# A nanobody against an ArsR-type helix-turn-helix protein

The nanobody covers a mixed surface of helices, a loop and strands on its target, an HTH arsR-type domain-containing protein from Candidatus Woesebacteria bacterium. Several glutamates lie here, alongside basic and hydrophobic side chains.

Target sequence: MEDFSLRAFSSLPRLKLMICLGRGEKSVSELIEVCNLSQSAVSQHLRKLKLWNLVESHKEGRIVFYKLKNKKAAELSRKILDFLKK

Starting nanobody: QVQLQESGGGLVQAGGSLRLSCAASGSVESKYTMTWYRQAPGKQREWVATMLKSGGLLYASSVEGRFTLSRDNAKNTVYLQMNSLKPEDTAVYYCNLLQNLESYWGQGTQVTVSS

The two are predicted to dock like this:
Amino acid sequence: MEDFSLRAFSSLPRLKLMICLGRGEKSVSELIEVCNLSQSAVSQHLRKLKLWNLVESHKEGRIVFYKLKNKKAAELSRKILDFLKK
Amino acid sequence: QVQLQESGGGLVQAGGSLRLSCAASGSVESKYTMTWYRQAPGKQREWVATMLKSGGLLYASSVEGRFTLSRDNAKNTVYLQMNSLKPEDTAVYYCNLLQNLESYWGQGTQVTVSS
């Protein structure tokens, strides 16, 4: 589990997704728009994050929502992103 | 740096209507996503409706056809028109603004629907 969780932080798209989820759940539509990623890219990364037990999902009708299991993932992702931009 | 203020809540009889407002102030971008949530006593907060920054509108199945989102860009305000209200719509309604990977919450406005 820990080894798979480290891989989550090696992808700029996944860092952005985890940051977006830091202050509450978001629908896939919100994540596509806010993270400026294609629908297929968002879906792939969310499947990996769910497989790696970093996010969970639930449906509301036809709409799928994601949330972080641990908000510290968003804090770490922000720090990594900030470091890499310098 | 962004403040949200909900308004328009109150007491209404079943079948009635209310219009909620969420006004954003501070460092508000020209494009943002605004989402309404609600929380009834003893229940988890639930999603109600989303206005995406692109203008797309999404509604929970429990409110679709009864609630309508709209926006006044000049006022940085998003509205939730709630028609055909039911007692199960009783809750505190919260708005959430999402911009630049950050989200902000309002303090909520009470909606009470009596039978």

Residues are numbered sequentially along each chain, not by an antibody scheme. The structures and every gain or loss in binding come from computation, with no experiment to confirm them.

At the start, the binder's CDR1 loop meets target Glu30, CDR2 lies along target Ser29, Glu30, Glu33 and Ile63, and CDR3 reaches target Ile19, Cys20, Lys26 and Val34. Each variant mutates the running best, which is initially this nanobody.

## Around the three binding loops

What does Thr50Ile + Ser54Arg do in CDR2? Predicted binding is weaker. Binder Thr50 rests against target Glu30 and binder Ser54 hydrogen-bonds to target Glu33, but the variant cannot be placed reliably, and the two mutations' effects cannot be separated here.

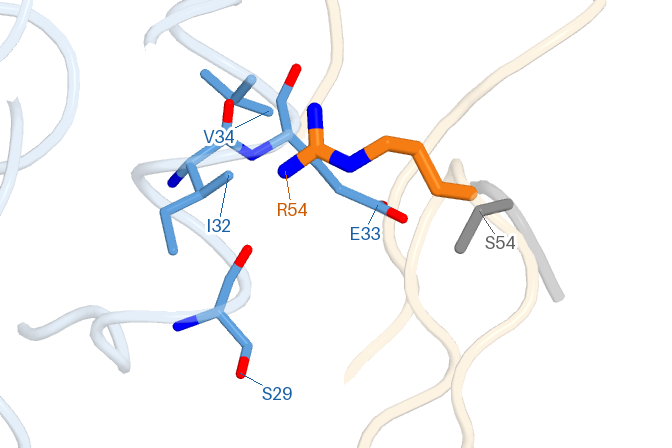
Ser54Arg is overlaid on the earlier pose near target Ser29, Glu33 and Val34, with the old side chain gray, the new one orange and target residues blue. These views use one predicted model apiece and draw its polar contacts as dashes; the text follows the consensus of the predictions, so the two can differ.

How does Ser103Glu in CDR3 fare? It weakens predicted binding. The serine only grazes target Arg23 and Lys26. An acid might seem suited to these basic neighbours, but the model finds no dependable binding geometry, leaving the loss unexplained.

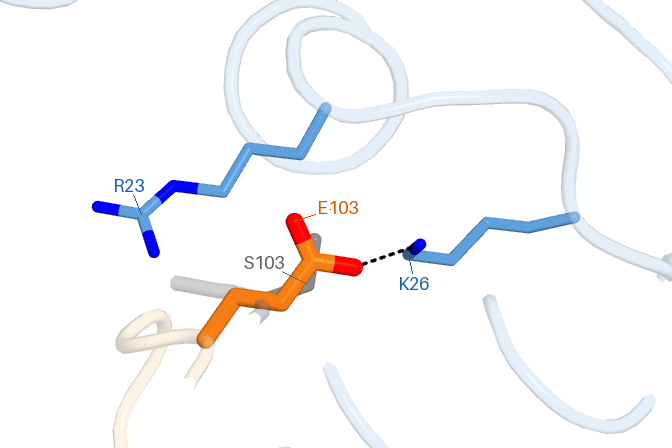
Ser103Glu is shown beside target Arg23 and Lys26.

What follows from Leu52Ile + Ser54Ala in CDR2? Binding is predicted to be weaker. The leucine lies against target Ser29, Glu30 and Glu33, and the serine hydrogen-bonds to that last residue. Altered branching or the missing hydroxyl could be responsible, though the new contacts are too uncertain to tell.

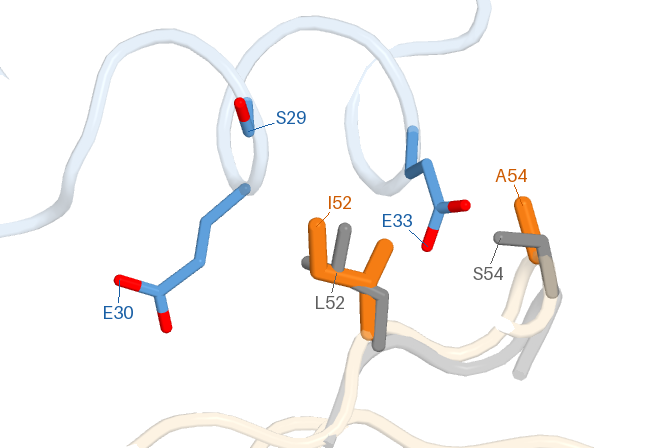
Leu52Ile + Ser54Ala is overlaid on the earlier pose near target Ser29, Glu30 and Glu33.

What happens with Thr33Arg in CDR1? The prediction is weaker binding. The threonine sits against target Glu30, whereas the arginine variant has no trustworthy placement. The long side chain may fit poorly here despite its complementary charge.

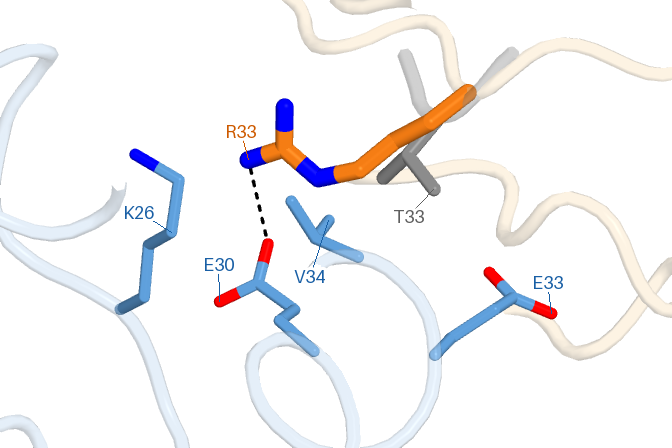
Thr33Arg appears with target Lys26, Glu30, Glu33 and Val34.

## CDR2 along the helix and strand

What does Ser54Arg do alone? Predicted binding is about the same, and the mutation is not kept. The side-chain hydrogen bond to target Glu33 goes, but the backbone one stays, and binder Thr33 gains a bond to that glutamate. This suggests that the earlier paired loss comes from Thr50Ile or from the combination.

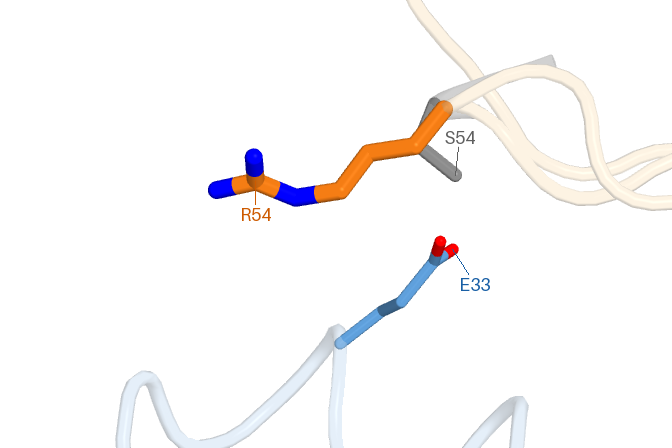
Ser54Arg is shown next to target Glu33.

How does Leu58Gln affect the design? Predicted binding is stronger, making this the running best. Glutamine keeps leucine's contact with target Ile63 and adds a hydrogen bond to target Ser29, so its amide probably suits this partly polar spot. Elsewhere, binder Thr33 bonds to target Glu33, and binder Glu46 no longer sits near the like-charged target Glu60.

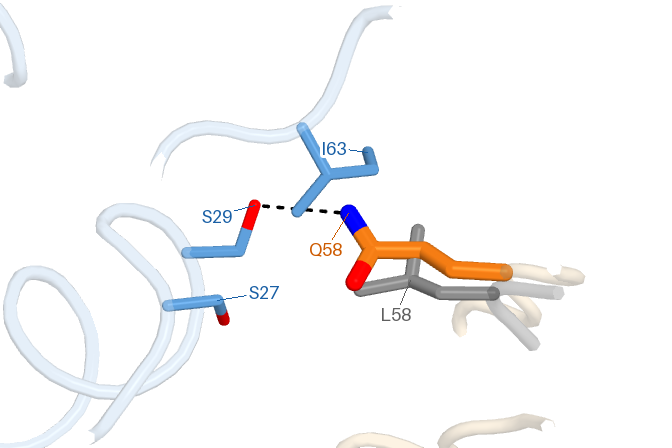
Leu58Gln appears with target Ser27, Ser29 and Ile63.

## CDR1 and CDR3 across the loop and helix

What comes of Thr35Arg + Asn100Gln, in CDR1 and CDR3 respectively? Predicted binding is far stronger, and both are carried forward. Where threonine only brushes target Glu30, arginine lies against it, forms a salt bridge with it and hydrogen-bonds to the backbone of target Glu25. Binder Gln100 just reaches target Val34, while the asparagine has no steady partner.

Binder Tyr37 and Thr50 also gain hydrogen bonds to target Glu25 and Glu30 respectively, and some packing shifts. The contacts point toward arginine as the main contributor, but this variant does not isolate it.

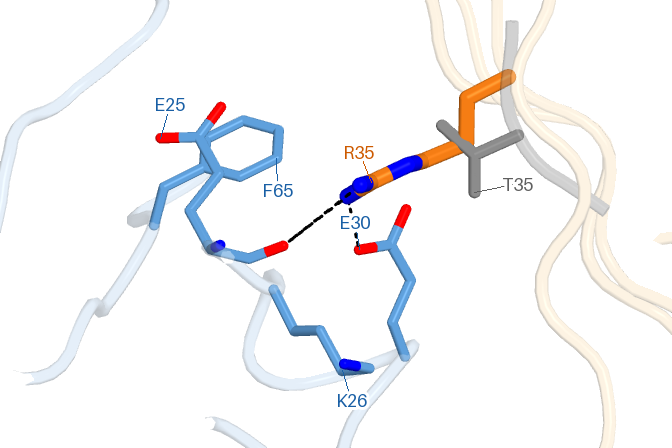
Thr35Arg is shown among target Glu25, Lys26, Glu30 and Phe65.

What is the effect of Arg35Lys? Binding is predicted to be far weaker. Lysine makes the same kinds of contact with target Glu25 and Glu30, although binder Gln58 loses its bond to target Ser29. The contacts hardly explain so large a drop. Arginine's flat guanidinium group may span the two glutamates with better geometry.

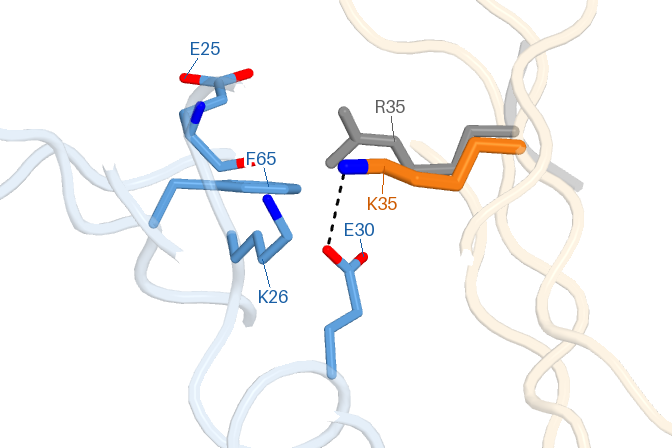
Arg35Lys appears with target Glu25, Lys26, Glu30 and Phe65.

How does Arg35Tyr compare with the running best? Its predicted binding is far weaker. No reliable arrangement of the complex emerges, plausibly because a rigid, neutral ring cannot reproduce arginine's hold on target Glu25 and Glu30.

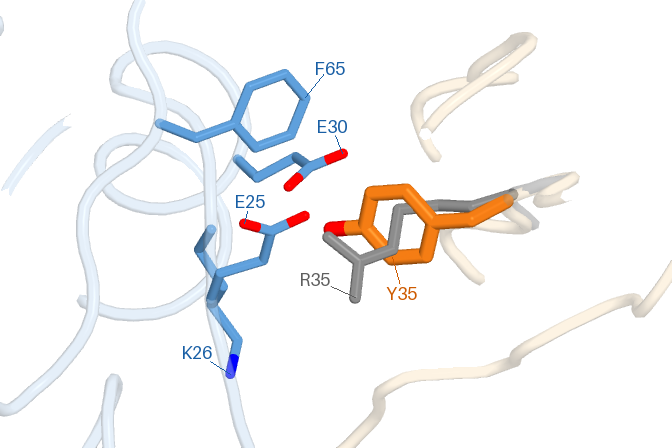
Arg35Tyr is overlaid on the earlier pose near target Glu25, Lys26, Glu30 and Phe65.

What does Ser103Asn do in CDR3? It gives weaker predicted binding. Serine's packing against target Arg23 becomes a hydrogen bond to that residue's backbone, and binder Leu101 gains contact with target Val34. However, binder Arg35 and Thr50 lose their packing against target Glu30, and the threonine its hydrogen bond too, which may outweigh the gains.

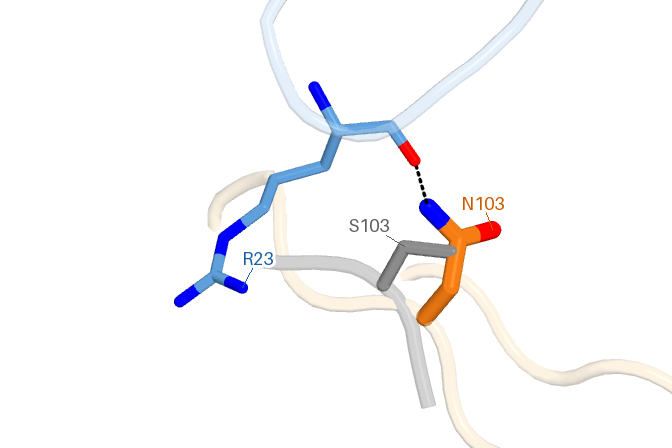
Ser103Asn is shown beside target Arg23.

How does Leu98Phe in CDR3 turn out? Predicted binding becomes far weaker. The ring keeps leucine's contact with target Lys26 and also reaches target Glu30 and Val34. Meanwhile, binder Arg35 and Thr50 lose the same contacts as in the previous variant, suggesting that the ring crowds them around the glutamate.

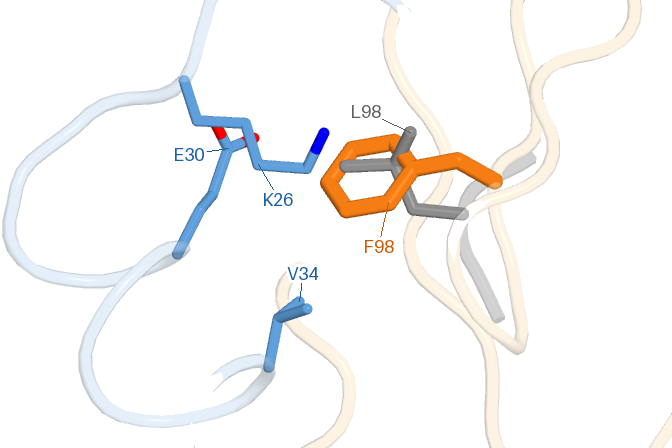
Leu98Phe appears with target Lys26, Glu30 and Val34.

What happens with Arg35Trp in CDR1? The result is weaker predicted binding. Tryptophan lies against target Lys26, Glu30 and Val34 and hydrogen-bonds to Glu30, but the salt bridge goes, as do the bonds from binder positions 35 and 37 to target Glu25. Binder Gln58 switches from target Ser29 to Ser27 and Glu30. These new contacts may cushion the loss, which is smaller than with lysine, so charge alone seems not to govern this position.

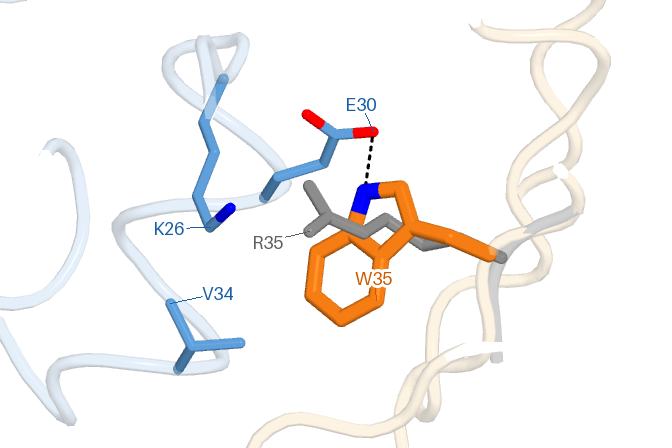
Arg35Trp is shown near target Lys26, Glu30 and Val34, with the old binder overlaid on the new pose.

## CDR2 and CDR1 flanking the acidic helix

What does Gln58Trp do in CDR2? Predicted binding is weaker. Tryptophan still touches target Ile63 but lacks the hydrogen bond to target Ser29, supporting the idea that this bond matters. Binder Leu101 also loses contact with target Cys20.

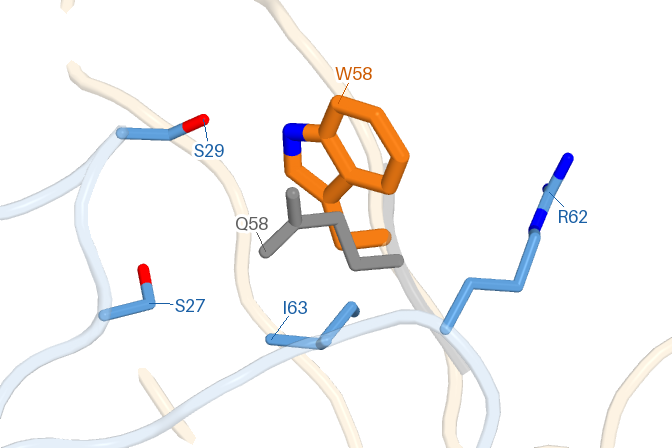
Gln58Trp appears with target Ser27, Ser29, Arg62 and Ile63.

How does Thr33Ile in CDR1 fare? It strengthens predicted binding and joins the running best. At this stage the threonine only skims target Glu30 and Glu33, whereas isoleucine settles against Glu30. A slightly larger, branched hydrophobic side chain probably covers the glutamate's carbon stem without the length of the arginine tried earlier.

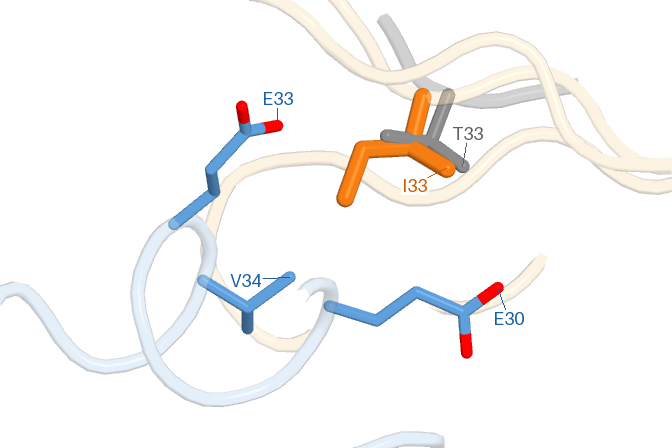
Thr33Ile is shown with target Glu30, Glu33 and Val34.

## CDR2 and CDR3 together

What follows from Lys53Gly + Leu101Phe? Predicted binding is essentially unchanged, and neither is kept. Glycine retains the backbone hydrogen bond to target Glu33 but gives up lysine's packing there. Phenylalanine touches target Ile19 as well as Cys20, while binder Glu102 loses its salt bridge to target Arg23. Gains and losses may cancel.

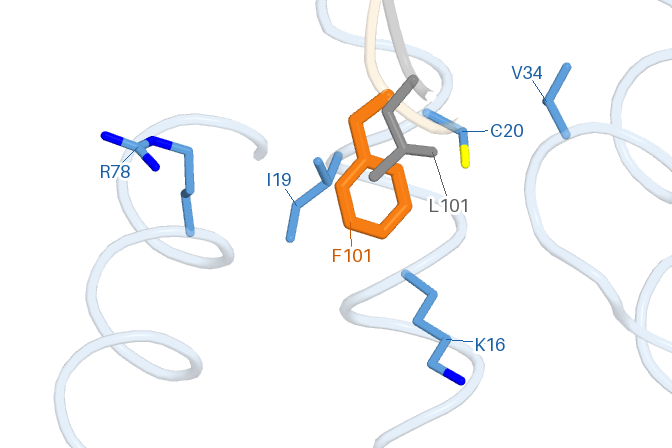
Leu101Phe appears among target Lys16, Ile19, Cys20, Val34 and Arg78.

What is the effect of Lys53Tyr + Ser103Trp? Far weaker binding is predicted. Tyrosine preserves lysine's contacts with target Glu33, and tryptophan engages target Arg23 and Lys26 more fully than serine does. Yet binder Arg35 loses its packing against target Glu30, and binder Tyr37 and Gln58 lose their bonds to target Glu25 and Ser29. Added bulk may shift the binder, though neither mutation can be singled out.

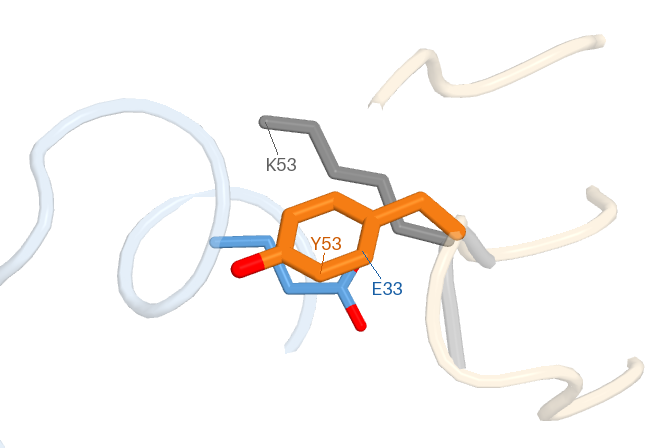
Lys53Tyr is shown next to target Glu33.

How does Gln58Ile + Leu98His turn out? The pair makes predicted binding far weaker. Isoleucine stays against target Ile63 but cannot hydrogen-bond to target Ser29, and histidine keeps leucine's contact with target Lys26. Binder Arg35 loses its packing against target Glu30 and lies near the like-charged target Lys26. Either mutation could contribute.

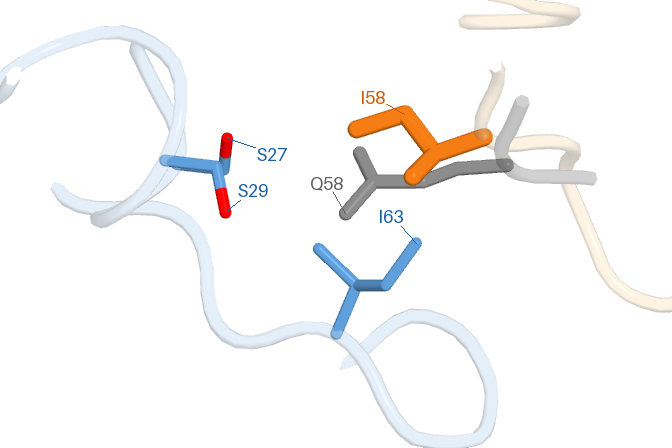
Gln58Ile appears with target Ser27, Ser29 and Ile63.

## The whole interface

The best design overall carries Thr33Ile + Thr35Arg + Leu58Gln + Asn100Gln, and its predicted binding is far stronger than the starting nanobody's.

Final sequence: QVQLQESGGGLVQAGGSLRLSCAASGSVESKYIMRWYRQAPGKQREWVATMLKSGGLQYASSVEGRFTLSRDNAKNTVYLQMNSLKPEDTAVYYCNLLQQLESYWGQGTQVTVSS

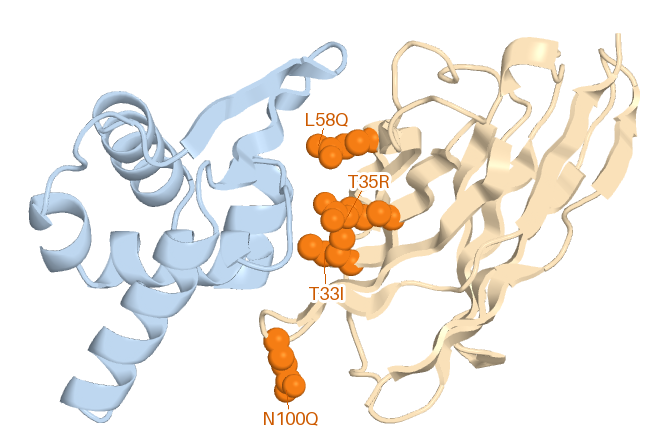
The final complex shows the target in pale blue, the binder in pale orange and side chains that differ from the start as orange spheres.

The predictions favor a binder that surrounds target Glu30: arginine at 35 bridging it to the backbone of target Glu25, isoleucine at 33 resting against it, and threonine at 50 supplying a hydrogen bond. At binder position 58 they favor glutamine, which both touches target Ile63 and bonds to target Ser29.

In the modelled complex, binder Leu52, Ser54 and the backbone at 53 hold target Glu33, while binder Leu98, Leu101 and Glu102 meet target Lys26, Cys20 and Arg23 respectively. Framework Tyr37 bonds to target Glu25 and framework Trp47 covers target Glu60, Ile63 and Phe65, though no variant tests either.

The predictions argue against replacing binder Arg35, even with lysine, and against arginine at 33, hydrophobic replacements for Gln58, rings at 98 and larger residues at 103. They disfavor extra contacts that come at the expense of the network around target Glu25, Ser29 and Glu30.